Biochemist: The starting design is a nanobody against aminoglycoside 3'-phosphotransferase from Bacteroidota.

Target: MDISKDVKNQLDKYFGNYTTTQISGGSTNAELFRVTTDESKSFILKKQIYSNHNVSLKYDYQNYLWLDVKIPVPKIIFYEQLSDFELLCMTELQGKTLEYYFDKIETEEIIKQYAISLKKLHSLKIDNTALVQHLDLKISKARFNLDSGLIDFTDLQPENQTYSPEELFVKLLSIKPSDYELVFTHGDYCFDNLIFDNHNLSGFIDIGNGGIADKYQDIALAVRNIRDNFRPEMVDIFYKVYGLDKPNKNKIEFYILLDEFF

Starting nanobody: QVQLQESGGGLVQAGGSLRLSCAASGSLFRAVWIGWYRQAPGKEREFVAAIKRDGETYYRDSVKGRFTISRDNAKNTVYLQMNSLKPEDTAVYYCAAHRPLGHKREKYWGQGTQVTVSS

Co-folded model of the target and the binder:
Amino acid sequence: MDISKDVKNQLDKYFGNYTTTQISGGSTNAELFRVTTDESKSFILKKQIYSNHNVSLKYDYQNYLWLDVKIPVPKIIFYEQLSDFELLCMTELQGKTLEYYFDKIETEEIIKQYAISLKKLHSLKIDNTALVQHLDLKISKARFNLDSGLIDFTDLQPENQTYSPEELFVKLLSIKPSDYELVFTHGDYCFDNLIFDNHNLSGFIDIGNGGIADKYQDIALAVRNIRDNFRPEMVDIFYKVYGLDKPNKNKIEFYILLDEFF
Amino acid sequence: QVQLQESGGGLVQAGGSLRLSCAASGSLFRAVWIGWYRQAPGKEREFVAAIKRDGETYYRDSVKGRFTISRDNAKNTVYLQMNSLKPEDTAVYYCAAHRPLGHKREKYWGQGTQVTVSS
Repeated sequence: MDISKDVKNQLDKYFGNYTTTQISGGSTNAELFRVTTDESKSFILKKQIYSNHNVSLKYDYQNYLWLDVKIPVPKIIFYEQLSDFELLCMTELQGKTLEYYFDKIETEEIIKQYAISLKKLHSLKIDNTALVQHLDLKISKARFNLDSGLIDFTDLQPENQTYSPEELFVKLLSIKPSDYELVFTHGDYCFDNLIFDNHNLSGFIDIGNGGIADKYQDIALAVRNIRDNFRPEMVDIFYKVYGLDKPNKNKIEFYILLDEFF
Repeated sequence: QVQLQESGGGLVQAGGSLRLSCAASGSLFRAVWIGWYRQAPGKEREFVAAIKRDGETYYRDSVKGRFTISRDNAKNTVYLQMNSLKPEDTAVYYCAAHRPLGHKREKYWGQGTQVTVSS
């Protein structure tokens, strides 16, 4: 449970007296710690081992800096690259993930807040200082994951488990969109990556896949999350509140399928 | 935590039938879908069948028409009815539940139940 000497040395640069507590729920190859400096202040430290199948924390860092003061996100305390791992330290947002509220708040209100929060993110003015999430590079990474055996096919949607990996990739290319509506995307927009303090958005987390891309990168994952957790017709509440008069079902299918390779 | 429990495996002659059960905790029963997989010695684990929350079913081609997956919401249990069994169906059968908790879907496995089909 104790942090390594290398991690302690980095924390000592930024904090006086503190304690650390390991938190469950981090991603593969990642550990989360709470850093407590006094009884009223706490911070989140993410430690991630270098890996060819995880997104580097440098992209979280860059995206949080770009989003800072534009939309609620953690404030970055530091980002450090060490020989075997990366460290990202940030303020702890007050509240719980949106999933925590599923049995505490009416479903329609959850869907409305999910849509409102995404609309706020997608309404930010973008410029050339934001990271760009190039679709062709994402498709190349999907191919790399397939060829490298990094995809656990037992994790796919059941309808996709009746196909070979090559058939799925051929299908992916066959439905690739040719036009884009560019916004700043979250890149992994799910109920677990929004923090709410009761009815108020505290912020977005886990932003490492974020950057300029087609808005359907996020809309497709939101639609999947709603279908996975609620009655399918609840997606219509999301469309109305987000402002999608005629949802592009082909793009939704494409970005859901693309995510299966990750 | 023990989330899934398979039962109903055993030894059966070719052409016979078995019914496998996968009892799930209430939270896992609300998962996106529950599936059956099988693994013969020296082979990779392969998909057999799945059932979504809404009742839609999917089958591996080699078992289609012989196997039926179903769910009993009152008992939080998924069944695999296996008819017209062949020696090739011999394997350890596992159930898995897939929870939709964000980008990475959490997956939970049972411990498996042996099915042996003799000729």

How does it sit on the enzyme?

Structural biologist: The complexes are models, so structures and binding outcomes alike are predicted rather than measured. Numbering runs sequentially along each chain, with no antibody scheme.

The nanobody covers the target's stretch from D152 to Q161. Binder W33, A50, K52 and Y58 gather around target P158, while framework residues Y37, F47 and W109 cover target T154 and Q161. Binder V32, R53, P100 and R105 meet a second patch at target D228.

Biochemist: The first step is Y58D in CDR2, where the tyrosine rests against target P158 and E159. What happens?

Structural biologist: Predicted binding is about the same, so the start remains the incumbent, the best design so far. The aspartate touches both residues, though it puts a negative charge near E159, and binder W33 adds contacts with target L156 and Q157. Those additions may offset some repulsion.

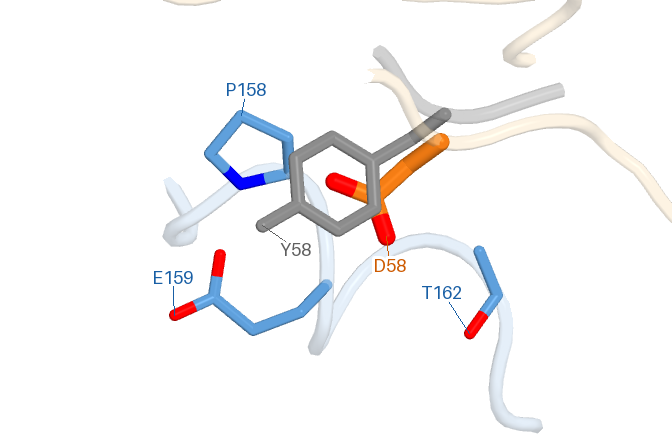
Y58D beside target P158, E159 and T162, with the old side chain gray, the new one orange and target residues blue. Only one of the repeated predictions is pictured each time, with dashes for its possible hydrogen bonds; the description keeps to bonds found in a majority of the models.

Biochemist: Its neighbor Y59 only grazes target T162. What about Y59D?

Structural biologist: That leaves predicted binding essentially level, and the swap is not kept. The aspartate is just as peripheral. Elsewhere, binder R105 loses its salt bridge to target D228, which suggests that this pairing is dispensable.

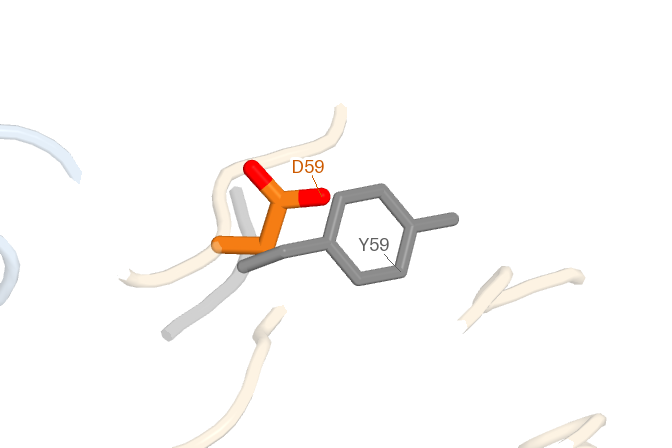
Y59D, with no target residue near enough to draw.

Biochemist: In CDR3, K107 forms salt bridges with target D152 and D155 and a hydrogen bond to T154. How does K107Y fare?

Structural biologist: It is predicted to impair binding severely, so lysine stays. The tyrosine hardly reaches those residues, and binder R105 settles against target D155 while losing its bridge to D228. The missing bonds may not be the whole explanation, since a bulky, rigid ring could also sit badly in this part of the loop.

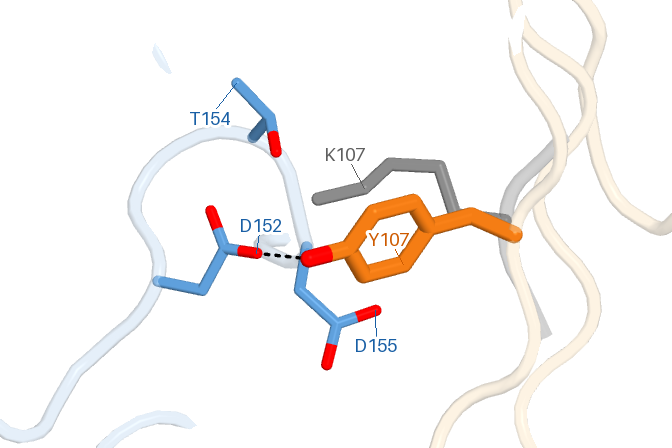
K107Y with target D152, T154 and D155.

Biochemist: And K107T, replacing the same lysine and its bonds with a small polar residue?

Structural biologist: Predicted binding scarcely changes, and the incumbent stands. Threonine also gives up the salt bridges and hydrogen bond, merely brushing target D155. So their loss alone cannot explain the tyrosine result, and I infer that the ring itself is poorly accommodated. Surface salt bridges often contribute little overall, because both charges must shed some water to pair.

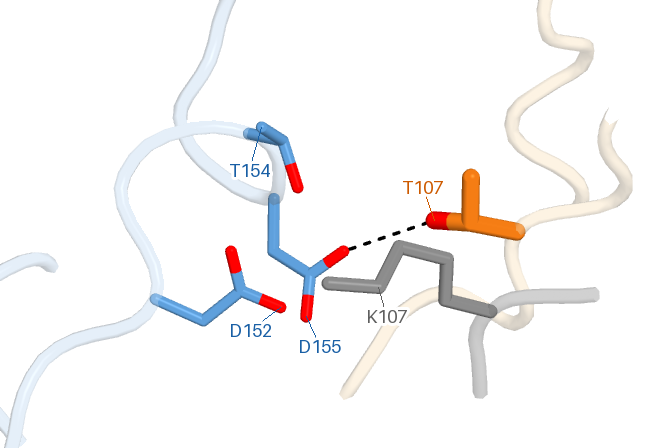
K107T with target D152, T154 and D155.

Biochemist: P100, also in CDR3, lies against target D228. What does P100L do?

Structural biologist: It makes no appreciable difference to predicted binding, and proline is retained. Leucine makes only glancing contact with target Q157, D228 and N229, and the bridge from binder R105 to D228 disappears again. Apparently neither proline's rigidity nor its close fit is essential.

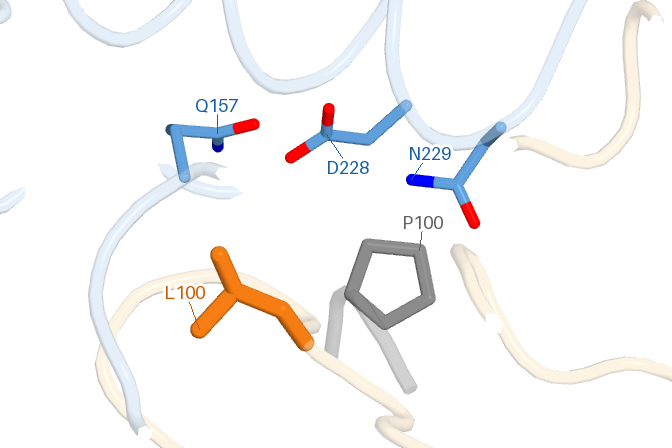
P100L near target Q157, D228 and N229.

Biochemist: Over in CDR1, W33 leans on target P158. What comes of W33F?

Structural biologist: Predicted binding is stronger, and this becomes the incumbent. Phenylalanine leans on the same proline, so the contacts don't explain the gain. Aromatic faces generally pair well with proline rings, and the smaller one may simply fit more comfortably.

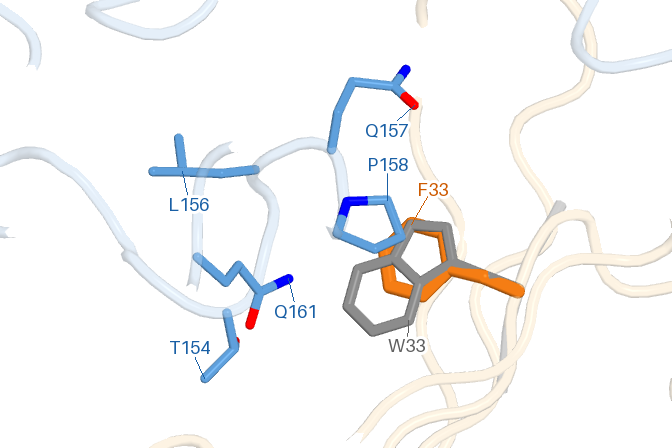
W33F with target T154, L156, Q157, P158 and Q161.

Biochemist: With F33 carried forward, the next swap is H98R in CDR3. The histidine hydrogen-bonds to the backbone of target T154. What is the result?

Structural biologist: The swap is predicted to diminish binding and is dropped. Arginine bonds instead to the backbone of target D155 and L156 and lies against D155. Binder F47 also gains contact with target T162, and binder R53 bonds to the backbone of target N229. More contacts need not help: the compact histidine may supply a well-placed bond without the cost of immobilizing a long, charged side chain.

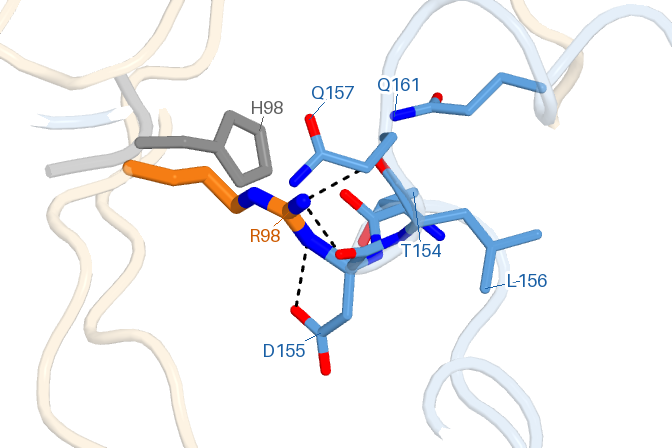
H98R with target T154, D155, L156, Q157 and Q161.

Biochemist: K52 in CDR2 touches target P158 and forms a salt bridge with E159. What about K52Y?

Structural biologist: It is predicted to boost binding, so Y52 joins F33 in the incumbent. Tyrosine keeps the P158 contact and trades the salt bridge for a hydrogen bond to E159. Binder F33 now reaches target Q157, binder R53 bonds to the backbone of target R227, and the backbone of binder G102 bonds to target N225. The ring plausibly covers the proline better while its hydroxyl still satisfies the glutamate.

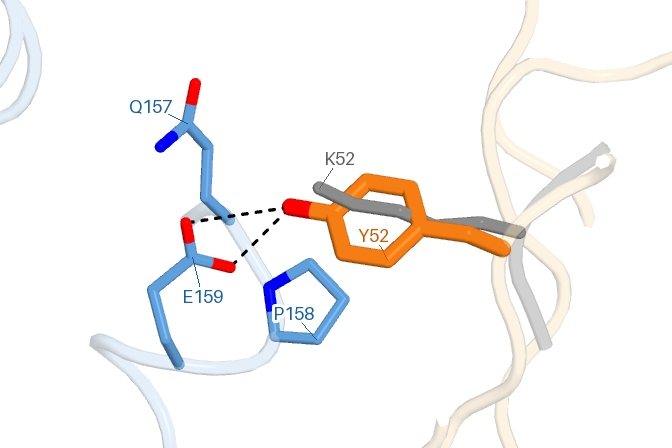
K52Y beside target Q157, P158 and E159.

Biochemist: Next door, R53 now hydrogen-bonds to the backbone of target R227 and D228. How does R53H compare?

Structural biologist: Predicted binding is weaker, so arginine stays. Histidine only skims those residues, and binder F33 loses its contact with target Q157. Histidine is probably too short to reach the backbone carbonyls available to arginine.

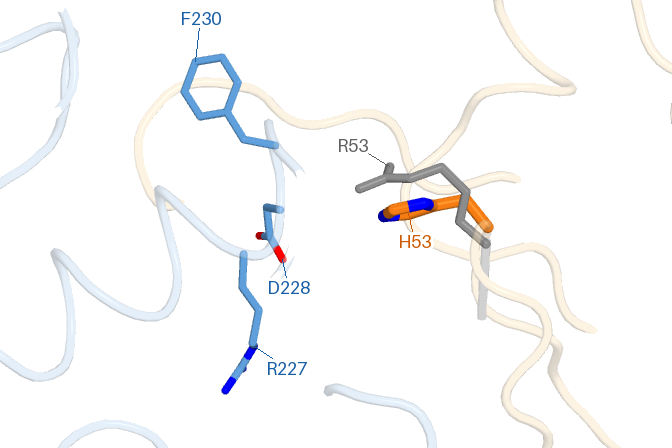
R53H near target R227, D228 and F230.

Biochemist: Back at binder position 52, tyrosine rests on target P158 and bonds to E159. What happens with Y52R?

Structural biologist: That is predicted to impair binding, and the incumbent keeps its tyrosine. Arginine touches P158, restores the salt bridge to E159 and bonds to target Q157, while binder R105 gains a bond to the backbone of target D155. However, binder F33, A50 and G102 lose their contacts with target Q157, P158 and N225, respectively. With both lysine and arginine behind tyrosine, this position seems to value an aromatic surface above a complementary charge.

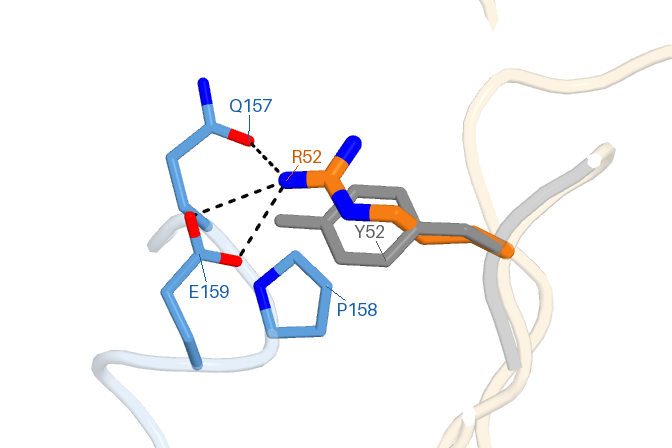
Y52R beside target Q157, P158 and E159.

Biochemist: In the incumbent's CDR3, R105 lies along target Q157, hydrogen-bonds to it and makes a salt bridge with D228. What does R105Y give?

Structural biologist: Much the same predicted binding, so it is not adopted. Tyrosine fits against target Q157, R224 and D228, with a hydrogen bond to D228. Binder H103 and K107 gain packing with target D259 and T154, respectively, while binder Y37, R53 and G102 each give up a hydrogen bond. The gains and losses may roughly cancel.

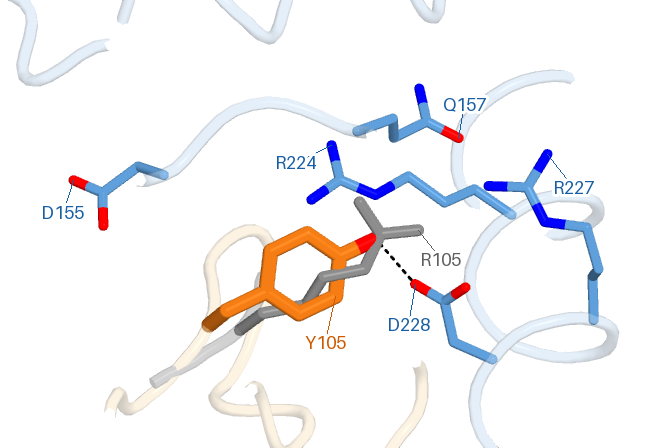
R105Y among target D155, Q157, R224, R227 and D228.

Biochemist: And R105T, shortening the side chain that spans target Q157 and D228?

Structural biologist: Predicted binding again holds steady, and the incumbent is unchanged. Threonine has only faint contact with target D155, R224 and D228, while binder R53 picks up a bond to the backbone of target F230. This supports the idea that the bonds made by R105 add little overall.

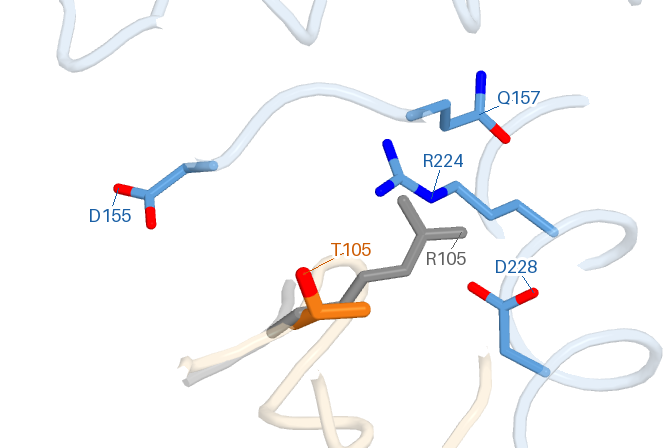
R105T among target D155, Q157, R224 and D228.

Biochemist: What if that same arginine becomes tryptophan, R105W?

Structural biologist: This swap is predicted to diminish binding, so R105 remains. Tryptophan presses on target D155 and D228 and bonds to the backbone of D155 and L156. Binder F47 and H103 gain contacts, but binder Y37 loses its bond to the backbone of target T154, and binder F33 and A50 lose their packing on target Q157 and P158. Since tyrosine and threonine are tolerated, I suspect the larger indole disturbs the fit along that stretch.

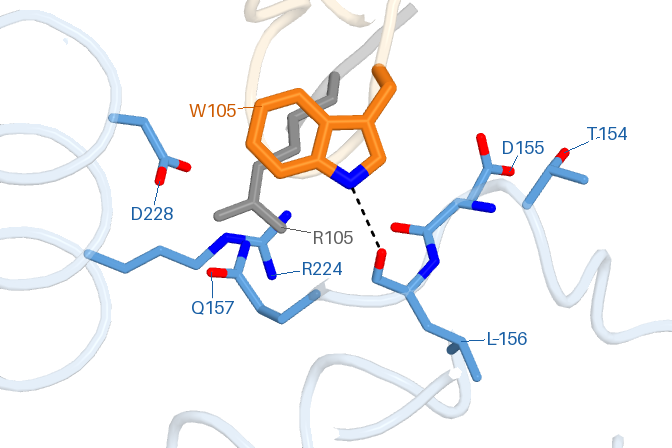
R105W with target T154, D155, L156, Q157, R224 and D228.

Biochemist: L101 in CDR3 touches target E99 in the starting design but has no consistent partner in the incumbent. What about L101S?

Structural biologist: It is predicted to improve binding, giving a new incumbent. The serine's backbone hydrogen-bonds to target N225 and N229. Binder G102 exchanges its bond to N225 for backbone-to-backbone bonds with target F191 and D192, and binder H103 meets D192 while losing a backbone bond to target R224. The new bonds use the binder's main chain, so removing a poorly engaged hydrophobic side chain probably lets the loop settle against this polar surface.

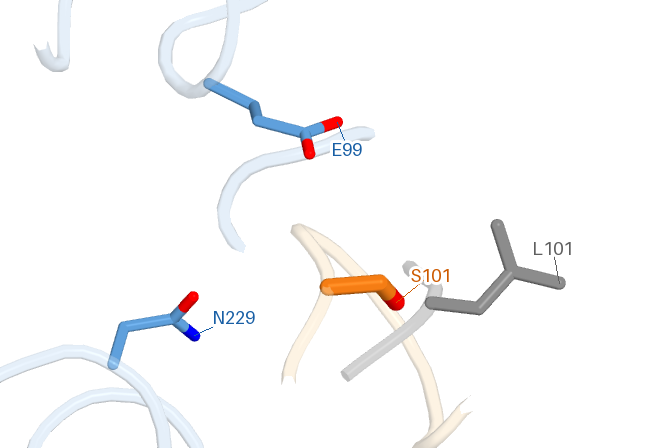
L101S with target E99 and N229.

Biochemist: On that background, binder Y59 still just brushes target T162. What does Y59N do?

Structural biologist: Predicted binding is effectively unchanged, and tyrosine stays. Asparagine is equally marginal there, although binder F47 gains contact with T162. As with aspartate, the position seems too peripheral to matter much.

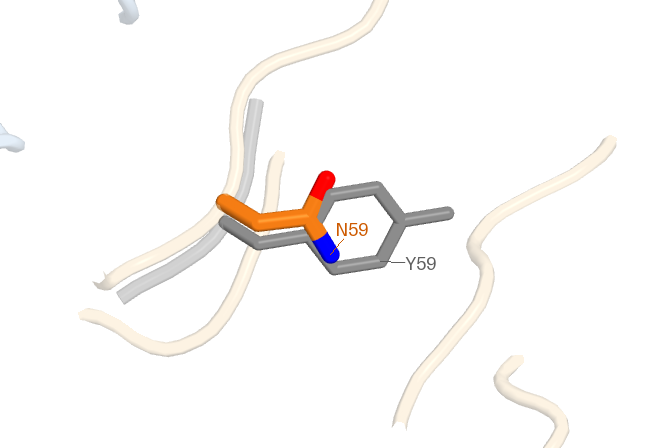
Y59N, with no target residue close enough to show.

Biochemist: Which variant ranks highest overall?

Structural biologist: The one carrying W33F, K52Y and L101S. Its predicted binding is far stronger than the starting design's, and its interface is modeled with confidence.

Final nanobody: QVQLQESGGGLVQAGGSLRLSCAASGSLFRAVFIGWYRQAPGKEREFVAAIYRDGETYYRDSVKGRFTISRDNAKNTVYLQMNSLKPEDTAVYYCAAHRPSGHKREKYWGQGTQVTVSS

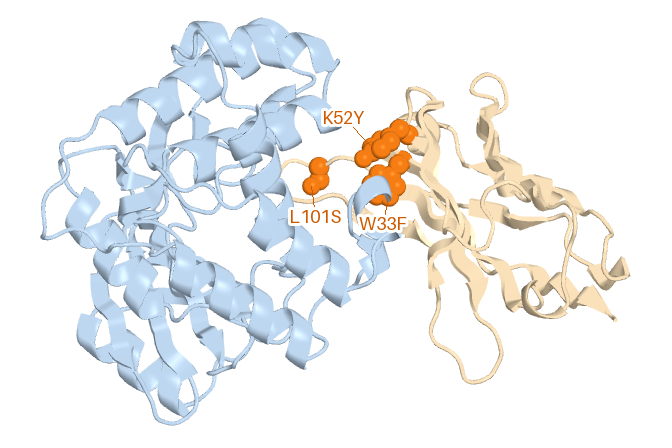
The final complex, with the target pale blue, the binder pale orange and the side chains changed by W33F, K52Y and L101S as orange spheres.

Biochemist: So what does this target want from a binder?

Structural biologist: The predictions favor aromatic packing around target P158, with phenylalanine at binder position 33 and, at 52, a tyrosine that also bonds to target E159. They favor histidine at 98 and arginine at 53, reaching the target backbone at T154 and D228, respectively. At 101 they favor a small polar residue, with the CDR3 backbone bonding to target F191, D192, N225 and N229. Binder Y37, F47 and W109 cover target T154 and Q161, though no swap tests them.

Binder positions 58, 59 and 100 tolerate the replacements tried, and the salt bridges from 105 and 107 appear optional. The predictions argue against tyrosine at 107, tryptophan at 105, arginine at 52 or 98, and histidine at 53. Although the site is rich in acidic residues, they favor close fit and well-placed backbone hydrogen bonds over added positive charge.